# Antibody Fv variants against a DUF2778 domain-containing protein

Target, a DUF2778 domain-containing protein from Pseudomonadota: MTWVYDVKKKTFELNGKYQFSALYAGAPGYKNDPEFECVVNKGPLPRGRYRITGIPFTHHHAGKFTLRLEPYKSNNMCGRSGFLIHGDSTRHPGEASNGCIIVGPKHRKAIWESNDKEVVVI

Starting Fv, numbered sequentially along each chain: VH: QVQLVQSGAEVKKPGASVKVSCKASGYTFTHYAINWVRQAPRQGLEWMGMIFANGGLTRYAQKFKDRVTMTRDTSTSTVYMELSSLRSEDTAVYYCARGLSPEIPHALAYWGQGTLVTVSS VL: DIVMTQTPLSLSVTPGQPASISCRSSESLVNDDGITGLYWYLHKPGQPPQLLIYLVSNRASGVPDRFSGSGSGTDFTLKISRVEAEDVGVYYCMQRKPDTRTFGGGTKVEIK

The predicted pose of the binder on its target:
């Protein structure tokens, strides 16, 4: 089974069925707009297929229960790397993403516990 | 220097299809979307949709969703817009357009010269 | 769909005099980031449309400073401080929100 994340709608679907929404992807001024995907450190993560690798971890910058997204080789990443699914900043809400998908902890746990490790970004 | 060069004028009968090309040069083709905008005689500008050169993902205006298909060829840096089931009200000048920069992609700063499509019996 | 309403439909202006064009949207054009996706274009006969103003008030490169844009929320204005002969054409506002771009109906500017 494959998760589908729609950048513009901010929606996660599994098997074509809506599950929940992310908060945003991309930096202020660039949020949720796939036209910005090649703007380094600003735009949302590029479209393509990703897989969740490793186990949930505490990222020094991104916080607890962070999921690592590894792009497939076929993706055009515009030279960008280091994408994650993680939580919002408590100090600066709405400013936690340089391209990563920002999702609440309940929903990050649901993604991990599904055992479906494939994420297609559209 | 950014250029968008479109294919020439076409005359079509009702019910036919038309495919207009837009060849891009002077920039990294895969970093931008190409938008299509038309203007019928004595009418305003109308956005038809866009295609992301990277991956070929499309977004169509609801009015055209069932009749328009946009494609691209990255090897030639060319976008195509095909409009099917043509009607007389599809007579218009069709423009392709690109955003100002990756940072300001929605400001349509670079335009093709336009392609007149005439639909008449 | 967001409706964009321009007034007036046409203007006849004495050279050197100011002109003002209004654009109203059926809903707020402010996006998730507080950015307002409102743009102005000039379409002269025989030429493609030309970008004048982006994001409400920013002049595009090469656009004279006699053009200015302002507004917020749903109400926007393009002003030409002194209309010149080369300013003749049809002016369009355009909105951009996710999945859509909608032009206003246009305002034709002519010289008296």
């Amino acid at each position: 089974m494959t998760w589908v994340y729609d950048v513009k709608k901010k929606t996660f679907e599994l098997n074509g069925k809506y599950q929940f929404s992310a908060l945003y992807a991309g930096a202020p001024g660039y949020k949720n707009d796939p036209e910005f995907e090649c703007v380094v450190n600003k735009g949302p993560l590029p479209r393509g297929r990703y897989r969740i690798t490793g186990i949930p971890f505490t990222h020094h910058h991104a916080g607890k229960f962070t999921l690592r997204l590894e792009p497939y080789k076929s993706n055009n990443m515009c030279g960008r790397s280091g994408f994650l699914i993680h939580g919002d900043s408590t100090r600066h809400p709405g400013e936690a993403s340089n391209g990563c998908i920002i999702v609440g902890p309940k929903h990050r746990k649901a993604i991990w516990e599904s055992n479906d490790k494939e994420v297609v970004v559209i | 220097q950014v250029q968008l060069v479109q294919s020439g004028a076409e005359v079509k009968k009702p019910g036919a299809s038309v495919k207009v090309s837009c060849k891009a040069s002077g920039y990294t083709f895969t970093h931008y979307a190409i938008n299509w905008v038309r203007q019928a005689p004595r009418q305003g500008l109308e956005w038809m949709g866009m295609i992301f050169a990277n991956g070929g993902l499309t977004r169509y205006a609801q009015k055209f969703k069932d009749r328009v298909t946009m494609t691209r060829d990255t090897s030639t840096s060319t976008v195509y817009m095909e409009l099917s089931s043509l009607r007389s009200e599809d007579t218009a000048v069709y423009y392709c357009a690109r955003g100002l920069s990756p940072e300001i992609p929605h400001a349509l700063a670079y335009w093709g010269q336009g392609t007149l499509v005439t639909v008449s019996s | 769909d967001i409706v964009m309403t321009q007034t007036p439909l046409s203007l006849s202006v004495t050279p050197g005099q100011p002109a003002s064009i209004s654009c109203r949207s059926s809903e707020s054009l402010v996006n998730d980031d507080g950015i307002t996706g409102l743009y102005w274009y000039l379409h002269k006969p025989g030429q493609p449309p030309q970008l004048l103003i982006y994001l409400v008030s920013n002049r595009a490169s090469g656009v004279p400073d006699r053009f200015s844009g302002s507004g917020s929320g749903t109400d926007f204005t393009l002003k030409i401080s002194r209309v010149e002969a080369e300013d003749v054409g049809v002016y369009y506002c355009m909105q951009r929100k996710p999945d859509t771009r909608t032009f206003g109906g246009g305002t034709k500017v002519e010289i008296k």

All structures and outcomes described here are computed, not measured.

(1) The first mutant combines VH N54T and L57I. In the starting design, Asn54 hydrogen-bonds to target Glu37 and Leu57 rests against target Arg47. Predicted affinity decreases sharply, and the starting design remains the current lead. No reliable bound structure emerges. The shorter threonine may fail to reach Glu37, although its effect cannot be separated from that of L57I.

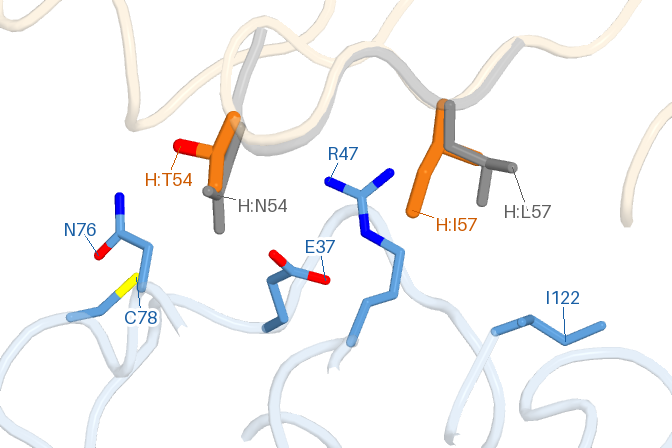
VH N54T and L57I overlaid on the earlier pose near target Glu37 and Arg47, with old side chains gray, new ones orange and target residues blue. The close-ups each come from a single predicted structure, whose polar contacts are dashed; only those that persist from model to model count as bonds in the text.

(2) VL P98D replaces a CDR-L3 proline that lies against target Lys8. This mutant is predicted to bind far better and becomes the current lead. Asp98 only grazes Lys8, while VH Thr30 and Asn54 gain hydrogen bonds to target Asn76. A negative charge near the lysine, or a freer loop that lets the Fv settle differently, may explain the gain.

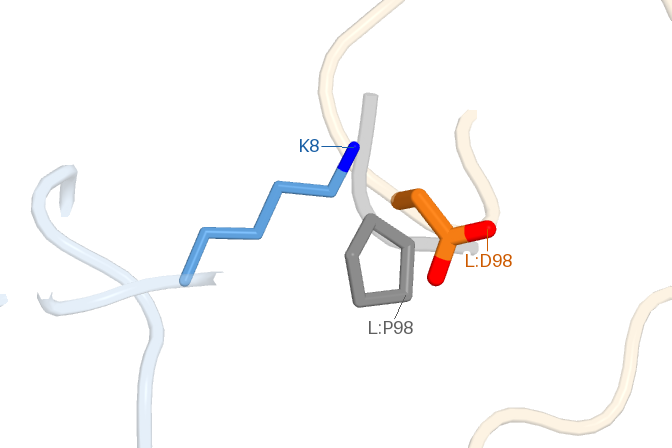
VL P98D beside target Lys8.

(3) VH F52Y alters a ring that contacts target Pro34, Glu35 and Arg47, and VH E103D shortens a side chain lying on target Val39. The result is a large predicted loss. Tyr52 keeps Glu35 and Arg47 but leaves Pro34, and Asp103 still meets Val39. These modest changes do not explain the size of the loss.

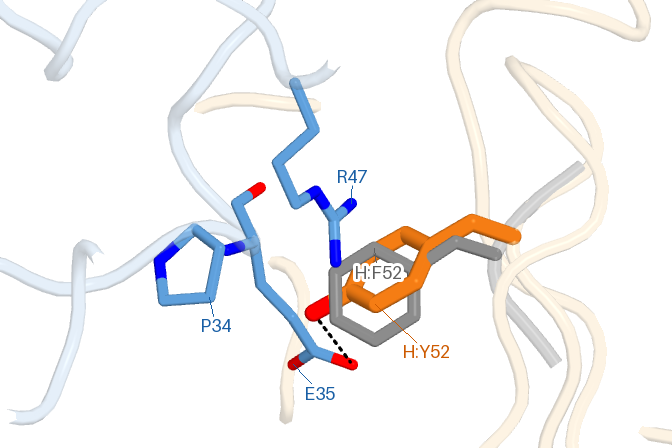
VH F52Y with target Pro34, Glu35 and Arg47.

(4) VH T30L is paired with VL R101H. Thr30 hydrogen-bonds to target Asn76, and Arg101 forms a salt bridge with target Glu35. The mutant is expected to be a weaker binder. Leu30 merely brushes target Cys38 and Asn76, His101 makes no lasting contact, and VH Phe52 shifts toward target Glu37. Either missing polar interaction could be responsible, since a leucine side chain cannot hydrogen-bond and histidine is short and mostly neutral.

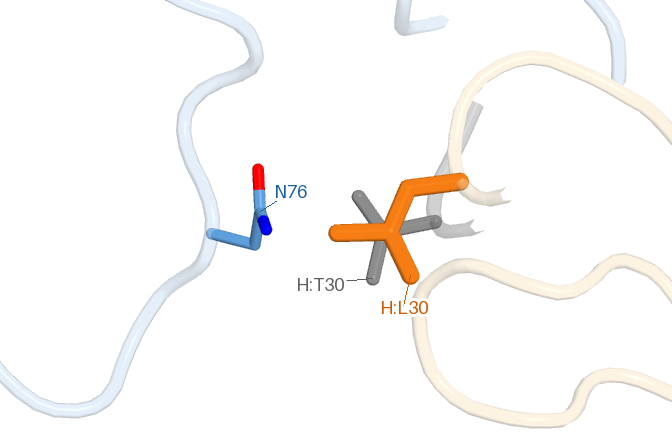
VH T30L beside target Asn76.

(5) VL D33R and D98N replace two aspartates. VL Asp33 hydrogen-bonds to the backbone of target Gly29, Tyr30 and Lys31, whereas Asp98 lightly contacts target Lys8. Predicted affinity decreases steeply, and the complex cannot be modelled with confidence. Charge reversal is a plausible cause, as arginine cannot accept hydrogen bonds from backbone amides and may repel Lys31, but D98N could contribute.

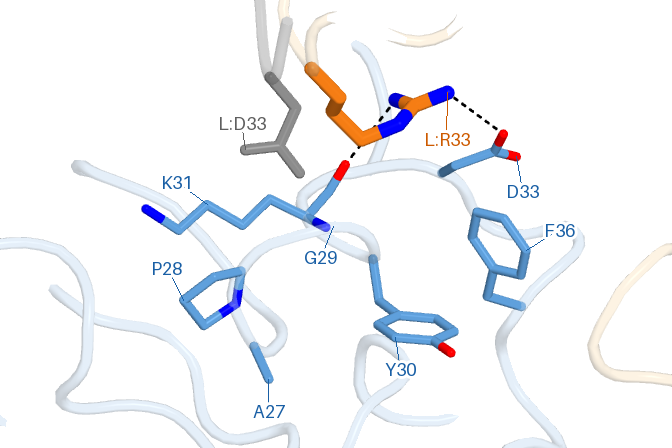
VL D33R at the target loop spanning Ala27 to Lys31.

(6) VH F52Y is combined with VL R96S. Phe52 sits against target Pro34, Glu35 and Arg47, and Arg96 forms salt bridges with target Asp33 and Glu35. This mutant is far inferior by the score. Its placement is uncertain, but serine cannot balance the two acids, which may compound any cost of the tyrosine.

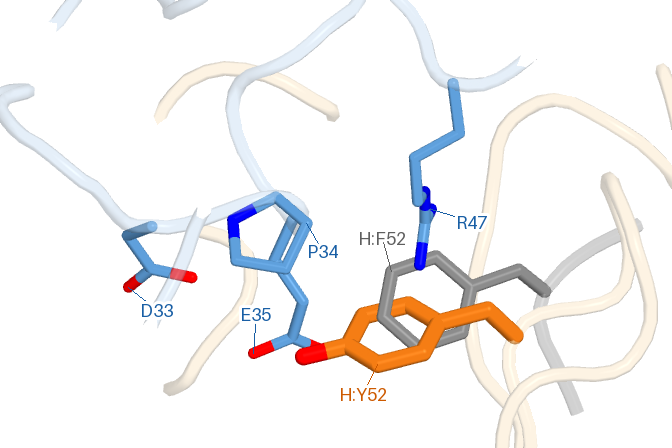
VH F52Y near target Asp33, Pro34, Glu35 and Arg47.

(7) VH H106D and VL R96N change residues facing the same patch. His106 hydrogen-bonds to target Asp33 and contacts target Glu35 and Phe36, while Arg96 pairs with both acids. A large predicted loss follows, with no dependable binding mode. Removing a positive charge and adding a negative one probably makes this acidic patch repel the Fv.

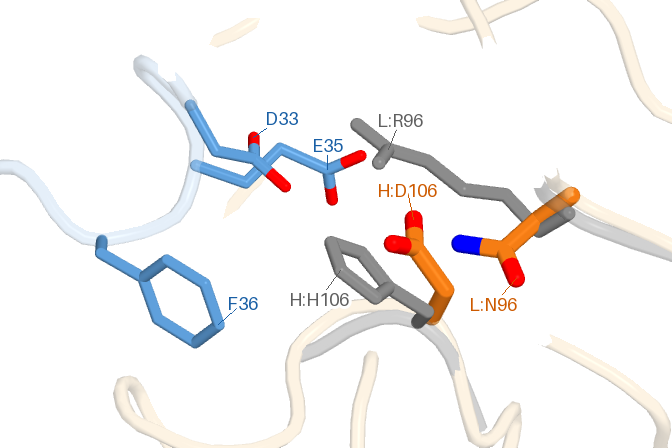
VH H106D and VL R96N overlaid on the earlier pose, with target Asp33, Glu35 and Phe36.

(8) VL D99S replaces an aspartate resting on target Lys8. Predicted affinity is essentially unchanged, and the substitution is not kept. Ser99 scarcely reaches Lys8, and VH Phe52 trades target Pro34 and Glu35 for Glu37. Asp99 appears dispensable, perhaps because VL Asp98 supplies a nearby negative charge.

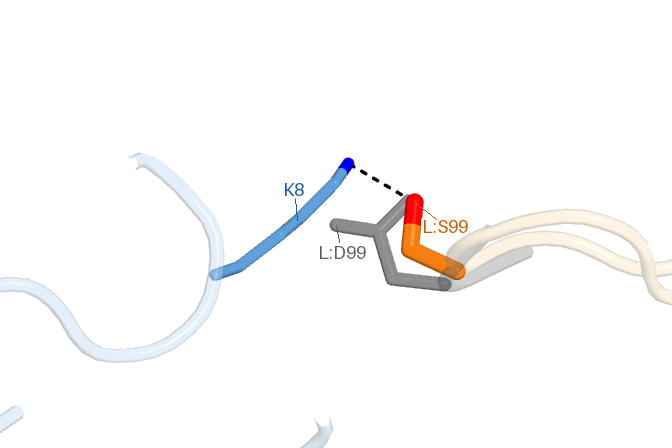
VL D99S beside target Lys8.

(9) VL D33E lengthens the acid that binds the target backbone from Gly29 to Lys31, and VL R96L replaces the partner of target Asp33 and Glu35. The mutant is predicted to bind much worse. No trustworthy structure is obtained, but a likely reason is that leucine leaves those target acids without a countercharge.

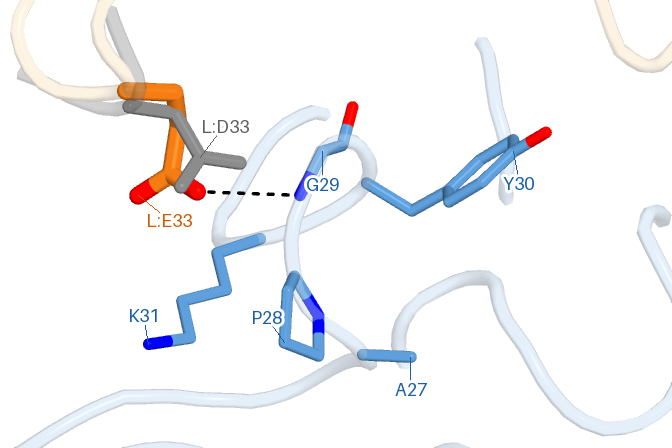
VL D33E near target Gly29, Tyr30 and Lys31.

(10) VH H31P accompanies VL D99R. His31 lies against target Cys38 and Cys78, and Asp99 against target Lys8. Predicted affinity decreases. Arg99 keeps Lys8 and gains a salt bridge to target Asp6, but Pro31 loses Cys78, and neighboring VH Thr30 loses its hydrogen bond to target Asn76. Proline may distort CDR-H1, or arginine may be unfavorable beside the lysine.

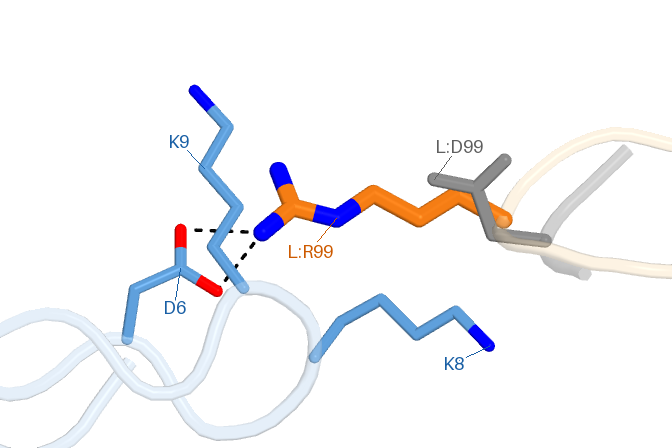
VL D99R with target Asp6, Lys8 and Lys9.

(11) VH N54R is made together with VL R101G. Asn54 hydrogen-bonds to target Glu37 and the backbone of target Asn76, and Arg101 pairs with target Glu35. A much weaker binder is expected, and its orientation is unresolved. Glycine cannot maintain the salt bridge, and arginine may be too bulky at VH position 54 despite the adjacent acid.

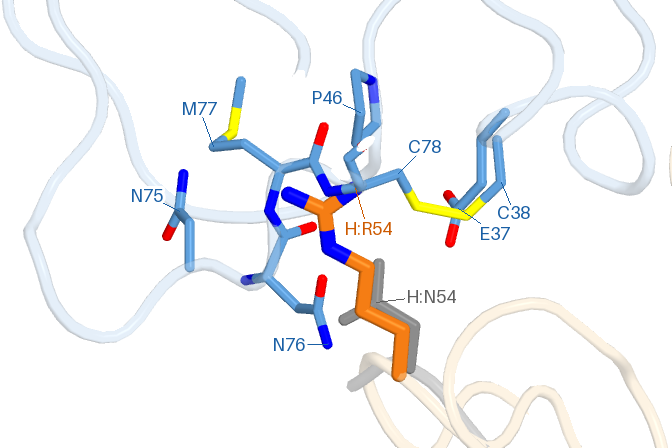
VH N54R overlaid on the earlier pose near target Glu37, Cys38 and Asn76.

(12) VH P102L is combined with VL D33E. Pro102 only skims target Glu35, Phe36 and Val39, while VL Asp33 holds the target backbone from Gly29 to Lys31. Predicted affinity increases, and both substitutions enter the current lead. Leu102 reaches target Cys38, and VH Glu103 gains a hydrogen bond to target Tyr30. VL Glu33 still contacts Gly29 and Lys31 but hydrogen-bonds only to Gly29. Added hydrophobic contact may drive the gain, though neither substitution is tested alone. Tolerance of D33E here points to R96L as the problem in mutant 9.

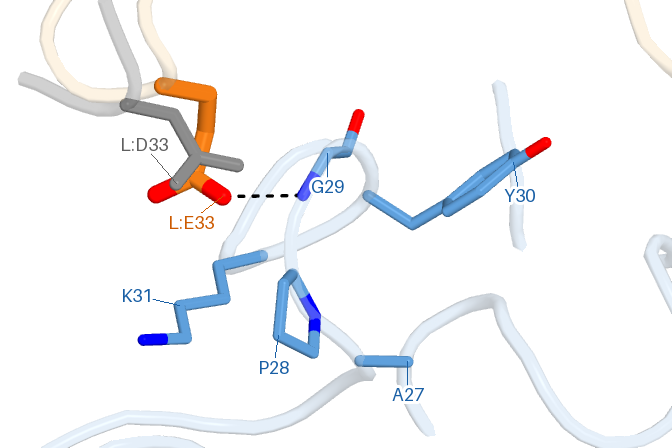
VL D33E against the target loop spanning Ala27 to Lys31.

(13) VH A33Y enlarges a residue in marginal contact with target Glu35, and VL E33Q neutralizes the acid beside target Gly29 and Lys31. The mutant is inferior by the score. VL Gln33 preserves the glutamate's contacts. VH Tyr33 meets Glu35 and hydrogen-bonds to target Arg47, but VH Phe52 leaves target Pro34, Glu35 and Arg47 for Glu37. The tyrosine may crowd out Phe52, and the lost charge near Lys31 may also matter.

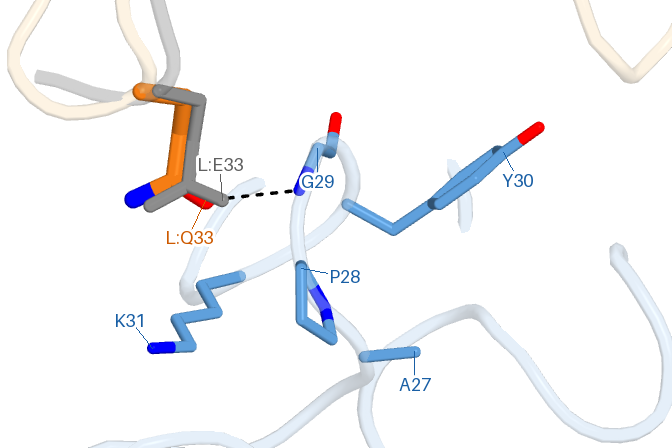
VL E33Q near target Gly29, Tyr30 and Lys31.

(14) VL R96I changes only the arginine that bridges target Asp33 and Glu35. The predicted loss is large. Ile96 has no persistent target contact, and VH Glu103 loses its hydrogen bond to target Tyr30. This single substitution isolates the importance of Arg96 and suggests that losing its salt bridges also harms mutants 6, 7 and 9.

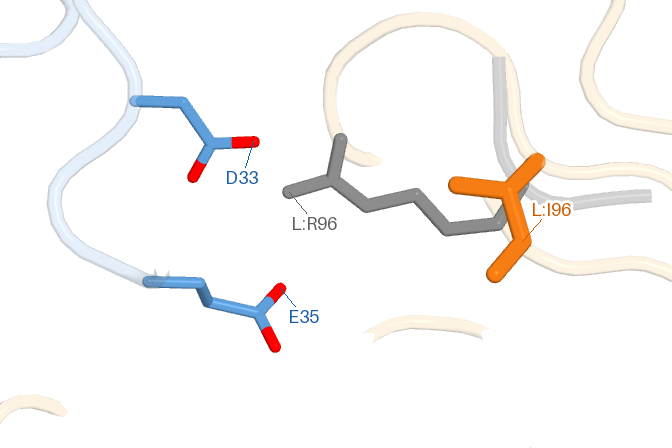
VL R96I with target Asp33 and Glu35.

(15) VH H31Q and L102T alter residues that both lie against target Cys38, with His31 also touching target Cys78. This mutant is predicted to bind worse. Gln31 retains only Cys38, and Thr102 makes just glancing contacts. Poorer coverage of the nonpolar cysteine surface is a plausible reason, though each substitution's share is unknown.

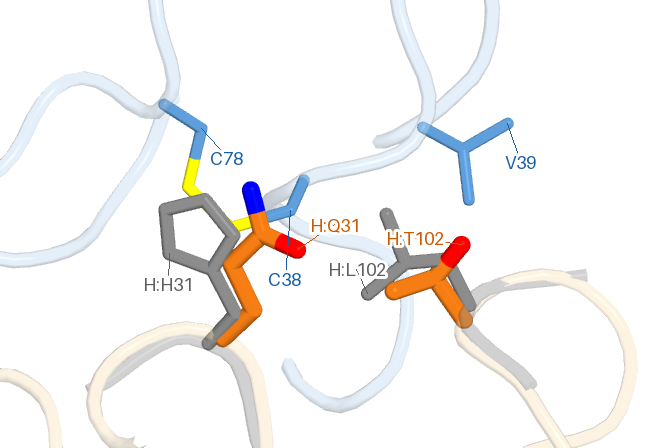
VH H31Q and L102T with target Cys38, Val39 and Cys78.

(16) VH N54T is paired with VH G55N. In the current lead, Asn54 hydrogen-bonds to target Glu37 and Gly55 has no stable contact. There is a predicted gain, and both substitutions are kept. Asn55 takes over the bond to Glu37, while Thr54 rests on target Asn76 and hydrogen-bonds to it through its own backbone. This handover may explain the contrast with mutant 1, which lacks Asn55, although that mutant also carries L57I and has a different parent.

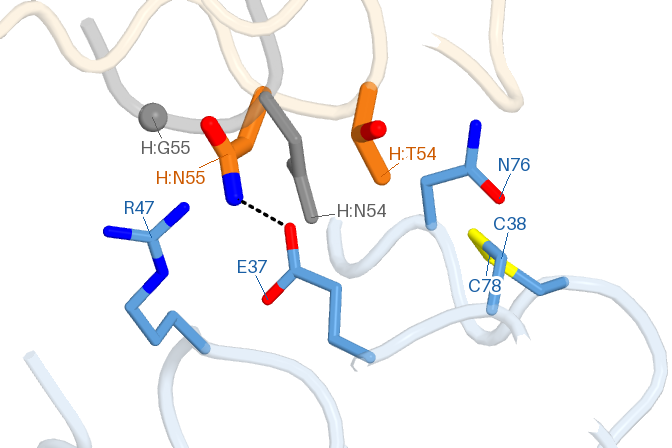
VH N54T and G55N near target Glu37, Arg47 and Asn76.

Mutant 16 is the best design overall and is predicted to bind far better than the start, with a confidently modelled interface. It carries VH N54T, G55N and P102L, and VL D33E and P98D.

Final Fv: VH: QVQLVQSGAEVKKPGASVKVSCKASGYTFTHYAINWVRQAPRQGLEWMGMIFATNGLTRYAQKFKDRVTMTRDTSTSTVYMELSSLRSEDTAVYYCARGLSLEIPHALAYWGQGTLVTVSS VL: DIVMTQTPLSLSVTPGQPASISCRSSESLVNDEGITGLYWYLHKPGQPPQLLIYLVSNRASGVPDRFSGSGSGTDFTLKISRVEAEDVGVYYCMQRKDDTRTFGGGTKVEIK

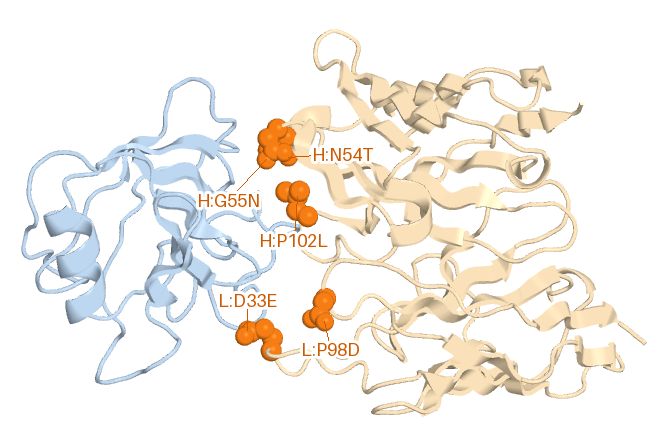
The final complex, with the target pale blue, the binder pale orange and side chains that differ from the start shown as orange spheres.

The predictions favor a binder that matches the charges on this target's loops. The clearest requirement is arginine at VL 96, facing target Asp33 and Glu35 and supported by VL Arg101 and VH His106. Acidic residues suit VL 33, beside the target Gly29 backbone and Lys31, and VL 98, which forms a salt bridge with target Lys8 in the final model.

On VH, the favored designs place phenylalanine at 52 against target Pro34, Glu35 and Arg47, and cover the target cysteines with histidine at 31 and leucine at 102. Compact polar residues at VH 30, 54 and 55 provide hydrogen bonds to target Asn76 and Glu37.

The predictions argue most firmly against an uncharged residue at VL 96. Less certainly, because the evidence comes from paired substitutions, they disfavor removing VL Arg101, placing an acid at VH 106 or a base at VL 33, putting tyrosine at VH 33 or 52, and leaving target Glu37 without a hydrogen-bond partner.